User: The target is large ribosomal subunit protein uL10 from Erysipelotrichia.

Target sequence: MAKEVLVAKQAIVDEVAEKLNNSASVVVAEYRGLTVAEVTELRTALRAEDVEMKVYKNKLVKRATEAAGMSELDEFLSGPNALVFGHSDAVAPARVLAKFAKDHEALVLKAGIVEGKMCDEAEIKALSKLPSRDGMYSMLLACLKDPTAKVARVVKALADKKSEGEAAPVETAEAASEEAAA

Starting binder: SLEEFLNELKKDDYKIQILILRIMFMEMYELLRKMPNYKEKKEEFLNFFKKIFEKVDPKEFEELLEEVEKLD

In silico complex, binder last:
Amino acid sequence: MAKEVLVAKQAIVDEVAEKLNNSASVVVAEYRGLTVAEVTELRTALRAEDVEMKVYKNKLVKRATEAAGMSELDEFLSGPNALVFGHSDAVAPARVLAKFAKDHEALVLKAGIVEGKMCDEAEIKALSKLPSRDGMYSMLLACLKDPTAKVARVVKALADKKSEGEAAPVETAEAASEEAAA
Amino acid sequence: SLEEFLNELKKDDYKIQILILRIMFMEMYELLRKMPNYKEKKEEFLNFFKKIFEKVDPKEFEELLEEVEKLD
Repeated sequence: MAKEVLVAKQAIVDEVAEKLNNSASVVVAEYRGLTVAEVTELRTALRAEDVEMKVYKNKLVKRATEAAGMSELDEFLSGPNALVFGHSDAVAPARVLAKFAKDHEALVLKAGIVEGKMCDEAEIKALSKLPSRDGMYSMLLACLKDPTAKVARVVKALADKKSEGEAAPVETAEAASEEAAA
Repeated sequence: SLEEFLNELKKDDYKIQILILRIMFMEMYELLRKMPNYKEKKEEFLNFFKKIFEKVDPKEFEELLEEVEKLD
């Protein structure tokens, strides 16, 4: 009887510790005050970005953070909290949560660990300023002086001169801005 | 654009600048690794961010280089 309860609690602690170690980021958020409809909307937005929101008892979470070496979070584990795990994209939890919090004051971002760095509320909100994946890719191409991109620009210029007397569907070709390097 | 983004970032507190640059570096590196000629472009990428971090915090760049080696 008592041993079965201790085993169940240890299993939860082990689950949380594993998620902490295997996730790119975690954010502690207070969500009490959101309606059921709002929580459902939030979970849907999080799931679209491969982000998981889970509620655990704070005492079990504290055991897990200690086991995972993330006890810096413990001071924020009072009151009604959810853990928001970014499994693949370290920024996705902050992006979705900060955007949702703008329209829903009941959602409060307390703290997080992103790419192994402890972040306070202001830092988590600042992460929402990062560009989208497409914008990030465009910026990557901009920092690279790709010889292939340079050659493509010269070839495009020569092609344009050859077809000056005839109209070309330029807007369709312009959709390949990622190839032209922003 | 990248230049516009970096100019806006200069207006933020130092701590926020470091956080954003670090995350941006790692996210961009993950995208770079998926490109077919990433090994040829790796040095250009690292040199670009080295110049940025030299003005902000060289120690953070050294930590990022260690993270890059772990991914490789």

Reply: All structures and binding changes here come from a computational model assessing predicted interfaces, not from measurements.

User: In the first round, do the binder substitutions Ile20 to Val and Glu27 to Gln tighten predicted binding?

Reply: Yes, predicted binding is tighter, and this becomes the working design. Both sit in helix 2. Glu27 lies near the target's acidic Asp89 and Glu115, whereas neutral Gln hydrogen-bonds to Asp89, plausibly replacing repulsion with attraction. The smaller Val20 keeps the target's Ala126 and Leu130 but loses Leu127. The pose also shifts, so neither substitution can take sole credit.

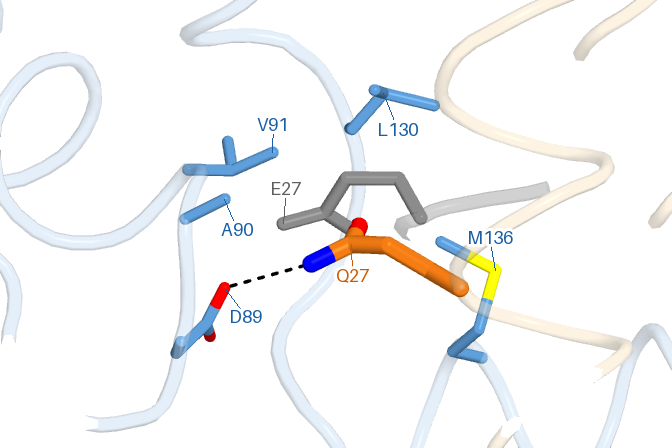
Glu27 to Gln near target Asp89 and Met136, with the old side chain gray, the new one orange and target residues blue. These views use one predicted model apiece and draw its polar contacts as dashes; a bond that most other predictions lack is treated as absent in the text.

User: Up, down or flat: predicted binding after Tyr14 to Pro?

Reply: Up, and Pro14 is kept. Tyr14 only grazes the target's Lys162 and Pro makes no lasting contact, so the contacts don't explain the gain. Proline often suits the beginning of a helix and may steady helix 2 here.

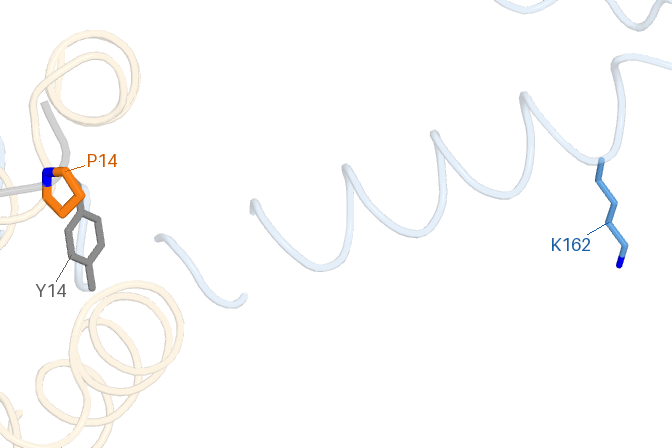
Tyr14 to Pro, shown with target Lys162.

User: In which direction do Lys34 to Glu and Phe48 to Tyr push predicted binding?

Reply: Upward, so both join the working design. At the end of helix 2, Lys34 faces the target's like-charged Arg133, while Glu forms a salt bridge with it. In helix 3, Tyr48 rests against the target's Cys143 as Phe does. The charge reversal is the more obvious explanation, but it is not isolated.

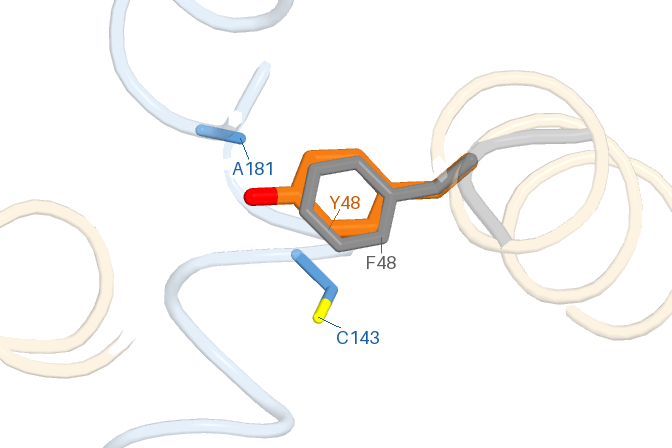
Phe48 to Tyr with target Cys143 and Ala181, the old binder overlaid on the new pose.

User: How is a variant with Leu19 to Ile and Lys41 to Asp expected to fare?

Reply: About equally, so the working design stands. In helix 2, Ile19 keeps the target's Lys117, Cys119 and Glu123 but loses Leu127. Position 41, in helix 3, touches the target's Leu144 either way. New salt bridges from binder Lys15 and Glu63 to target Asp120 and Lys117, respectively, bring no net gain.

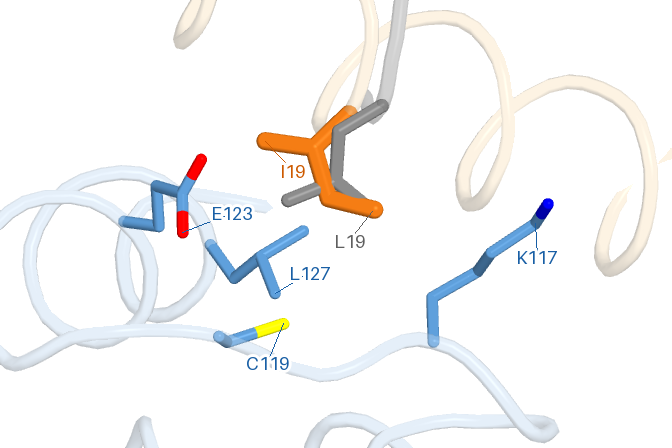
Leu19 to Ile among target Lys117, Cys119, Glu123 and Leu127.

User: Does pairing Leu19 to Ile with Phe49 to Met give tighter modelled binding?

Reply: No, it is essentially unchanged, and neither is kept. Ile19 again loses the target's Leu127, though binder Val20 now reaches it, perhaps compensating. Position 49, in helix 3, only brushes the target's Cys143 with either side chain.

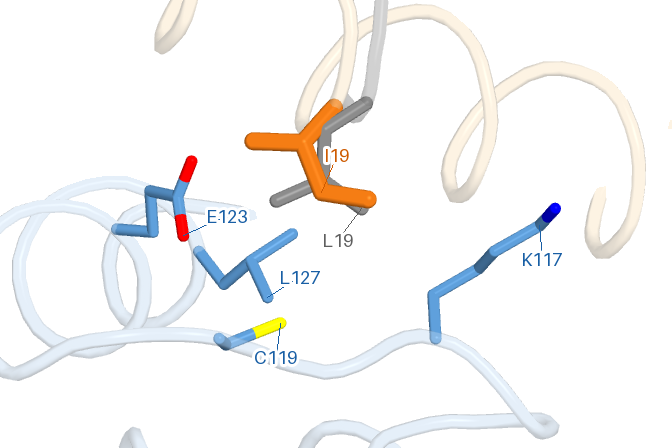
Leu19 to Ile beside target Cys119, Glu123 and Leu127.

User: Is predicted binding up, down or flat after Leu6 to Arg and Val20 to Phe?

Reply: Sharply down, and both are dropped. Phe20 adds the target's Leu127 and Lys129 to Val's contacts, but binder Leu2 loses Met139 and Ala142, and binder Met28 loses Cys143. Position 6, in helix 1, stays off the target. The bulky ring may wedge the interface apart, or Arg may disturb the binder's own packing.

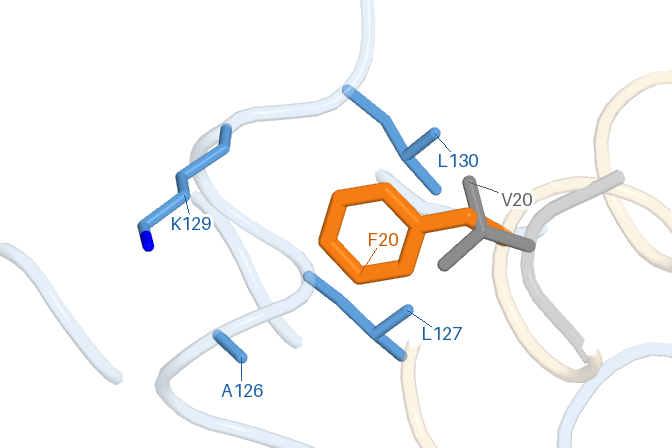
Val20 to Phe with target Ala126, Leu127, Lys129 and Leu130.

User: Which way does Phe5 to Tyr move computed binding?

Reply: Downward, so Phe5 stays. From helix 1, it lies against the target's Lys129, Leu130 and Met139. Tyr loses Lys129, while binder Met24 and Met28 lose Met136 and Cys143, respectively. The added hydroxyl probably fits poorly in this largely hydrophobic spot.

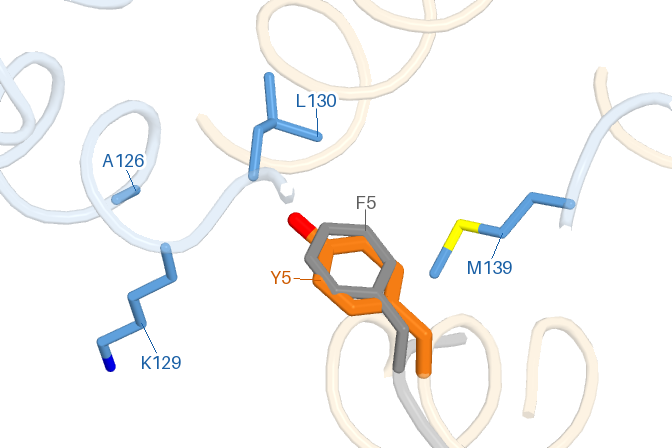
Phe5 to Tyr near target Lys129, Leu130 and Met139.

User: How does the model rate Leu31 to Ala with Phe45 to Ser?

Reply: Far worse, and both are discarded. Leu31, in helix 2, nestles against the target's Arg133, Met136 and Tyr137, and Phe45, in helix 3, covers Leu140. The small replacements reach none of these, and the pose shifts. Lost hydrophobic burial is the likely cause, though each substitution's share is unknown.

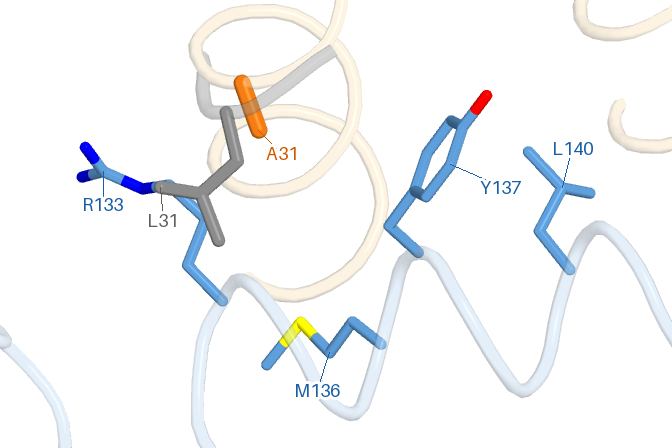
Leu31 to Ala with target Arg133, Met136, Tyr137 and Leu140.

User: Are Glu3 to Ile and Gln27 to Arg predicted to strengthen binding?

Reply: No, predicted binding is weaker, and neither is adopted. Arg27 still touches the target's Met136 but loses the hydrogen bond to Asp89, with no salt bridge in its place. In helix 1, Glu3 is clear of the target and Ile merely skims its Thr172. That points tentatively to position 27, where opposite charge alone seems insufficient.

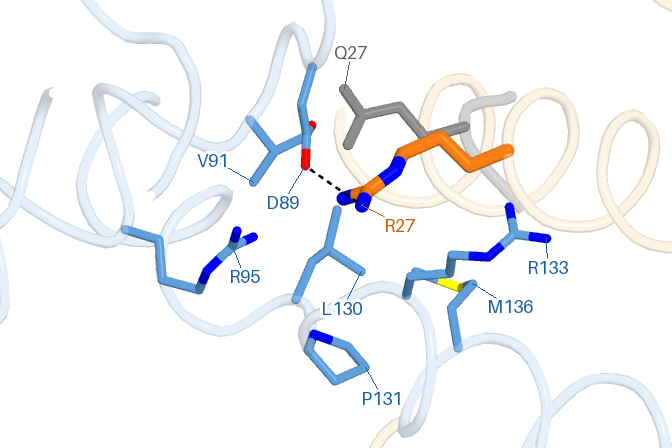
Gln27 to Arg near target Asp89, Arg95, Arg133 and Met136.

User: Up, down or flat in the model: Ile16 to Leu?

Reply: Far down, so Ile16 remains. This helix 2 residue lightly touches the target's Ala122, Glu123 and Ala126. Leu presses more firmly on Glu123 and Ala126, yet binder Val20 loses Ala126 and binder Leu2 loses Met139 and Ala142. Leucine's different branching may unseat its neighbours, outweighing the closer local contact.

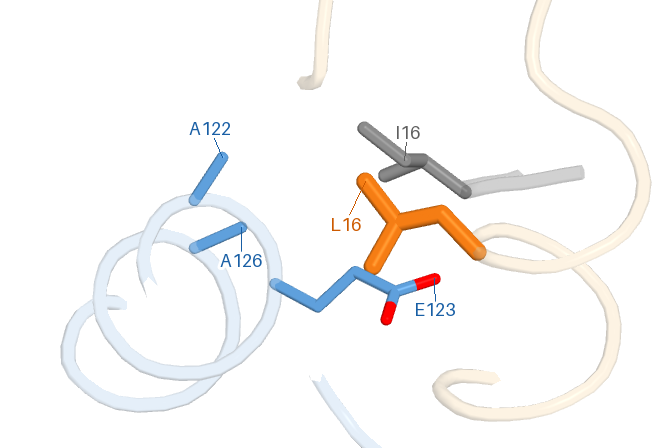
Ile16 to Leu beside target Ala122, Glu123 and Ala126.

User: Where do Leu6 to Trp and Lys10 to Tyr take predicted binding?

Reply: Steeply downward, and both are rejected. Neither helix 1 position holds a target contact before or after, but binder Leu2, Phe5 and Met28 lose the target's Ala142, Lys129 and Cys143, respectively. The effect looks indirect, perhaps from large rings displacing helix 1. Both variants replacing Leu6 fare badly, though each carries another substitution.

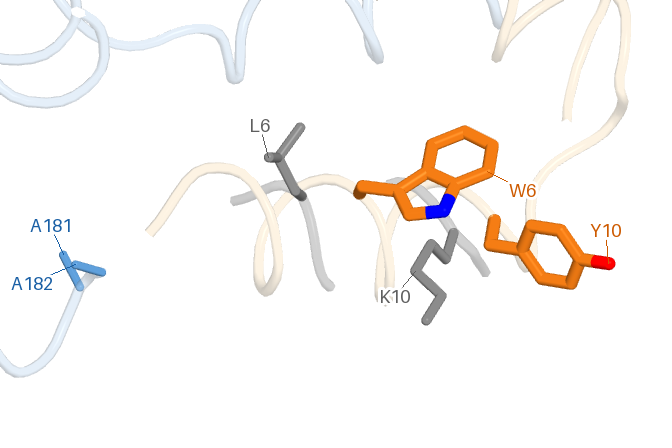
Leu6 to Trp and Lys10 to Tyr, shown with target Ala181 and Ala182.

User: How is Leu19 to Ile expected to fare alone?

Reply: About equally, and Leu19 stays. Ile gives up the target's Leu127 while retaining Lys117, Cys119 and Glu123, suggesting that either branched hydrophobic side chain covers this patch adequately.

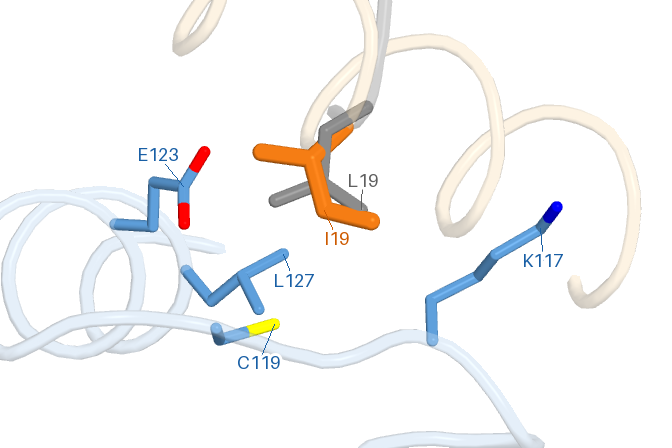
Leu19 to Ile with target Lys117, Cys119, Glu123 and Leu127.

User: Does Lys41 to Asp alone tighten computed binding?

Reply: No, it is essentially unchanged, so Lys41 stays. Asp keeps the contact with the target's Leu144 and adds a salt bridge to Arg153. That pair may be too exposed to water to contribute much.

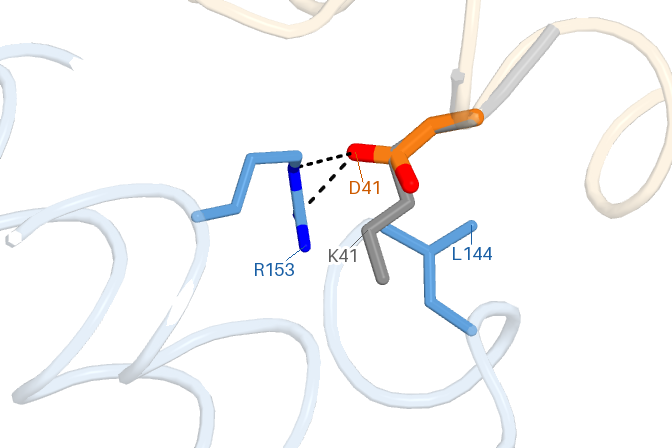
Lys41 to Asp with target Leu144 and Arg153, the old binder overlaid on the new pose.

User: Up, down or flat: predicted binding with only Phe49 to Met?

Reply: Flat, and it is not carried forward. Both hydrophobic side chains are at the fringe of the target's Cys143. Binder Val20 and Met24 pick up the target's Leu127 and Met139, respectively, without evident benefit.

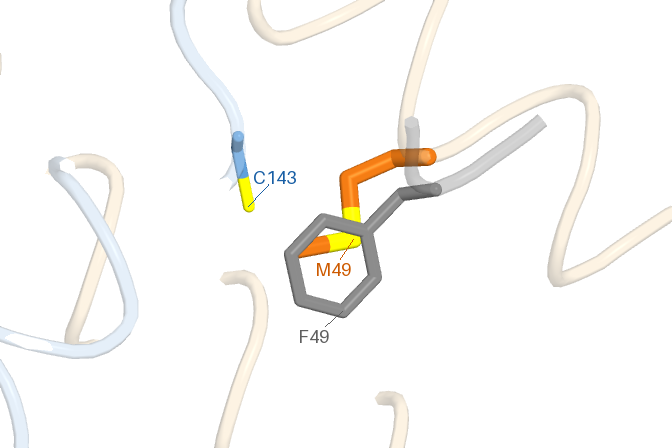
Phe49 to Met near target Cys143.

User: In which direction do Leu19 to Lys and Glu34 to Lys push modelled binding?

Reply: Downward, so neither is kept. Lys19 forms a salt bridge with the target's Glu123 and a hydrogen bond to the Met118 backbone, but abandons Lys117, Cys119 and Leu127. Lys34 turns the salt bridge with the target's Arg133 back into a like-charge pairing. Either loss could outweigh the new polar contacts.

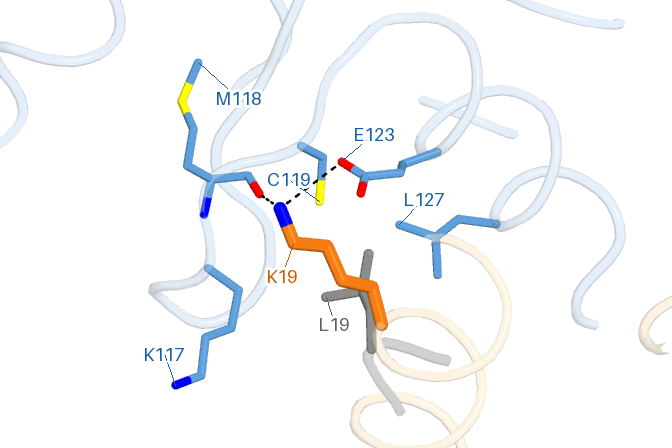
Leu19 to Lys among target Lys117, Met118, Cys119, Glu123 and Leu127.

User: How does Lys51 to Arg fare in the predictions?

Reply: About the same, leaving the working design as it is. This helix 3 position keeps its charge and has no persistent target contact either way. Binder Met28 and Glu44 slip off the target's Cys143 and Leu144, respectively, at no apparent cost.

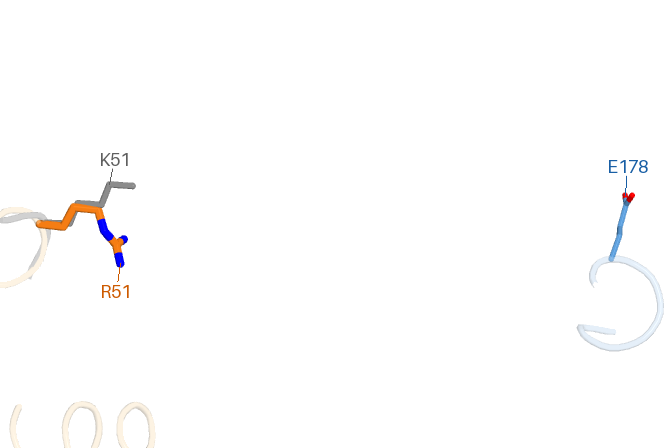
Lys51 to Arg, shown with target Glu178.

User: Are Leu19 to Met and Ile23 to Leu expected to give tighter binding?

Reply: No, expected binding is weaker, and both are set aside. Met19 loses the target's Lys117. In helix 2, Leu23 keeps the target's Leu127 and Leu130 but trades Glu115 for Val91. Both remain hydrophobic, so shape probably matters, though the responsible position is unresolved.

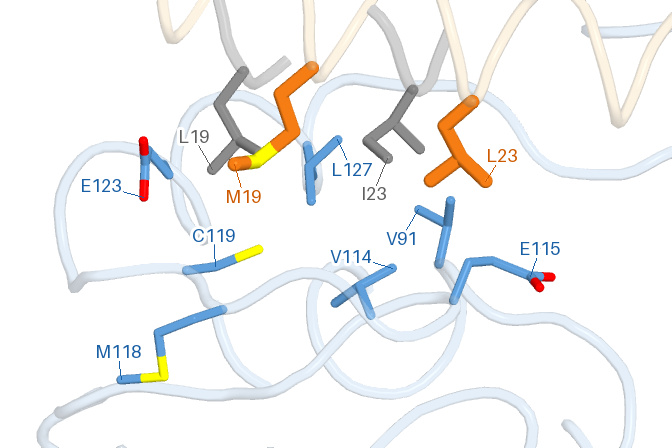
Leu19 to Met and Ile23 to Leu near target Val91, Glu115, Cys119 and Leu127.

User: Which design is best overall?

Reply: The working design from the third round, carrying Tyr14 to Pro, Ile20 to Val, Glu27 to Gln, Lys34 to Glu and Phe48 to Tyr. It is predicted to bind far better than the start, with a confidently modelled interface.

Final sequence: SLEEFLNELKKDDPKIQILVLRIMFMQMYELLREMPNYKEKKEEFLNYFKKIFEKVDPKEFEELLEEVEKLD

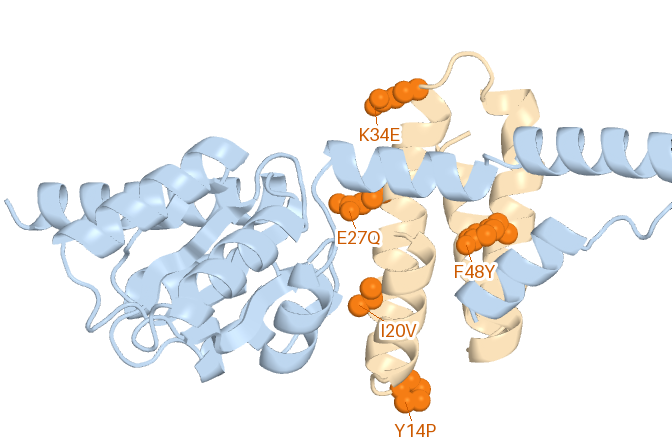
The final complex, with the target pale blue, the binder pale orange and side chains differing from the start as orange spheres.

User: What does this target want from a binder?

Reply: The predictions favor close-fitting hydrophobic cover of two helical patches. Binder Leu or Ile at 19, compact Val20 and Ile23 cover the target's Ala126, Leu127 and Leu130 region. Binder Leu2, Met28, Leu31, Phe45 and Tyr48 cover the target from Met136 to Cys143, while Phe5 and Met24 span both patches.

Around that core, the favored design pairs neutral Gln27 with the target's Asp89 and acidic Glu34 with its Arg133. Away from the main contacts, the predictions favor Pro14 and Ile16, and tolerate the changes tried at 41, 49 and 51.

They argue against Tyr5 and Leu16. With less certainty, since these substitutions come in pairs, they also disfavor replacing Leu6, a bulky ring at 20, Leu23, charge at 27, Lys at 19 or 34, and shrinking Leu31 and Phe45. Extra contacts alone do not ensure a predicted gain, and every large drop coincides with binder Leu2 leaving the target's Ala142, suggesting that helix 1 needs to stay seated.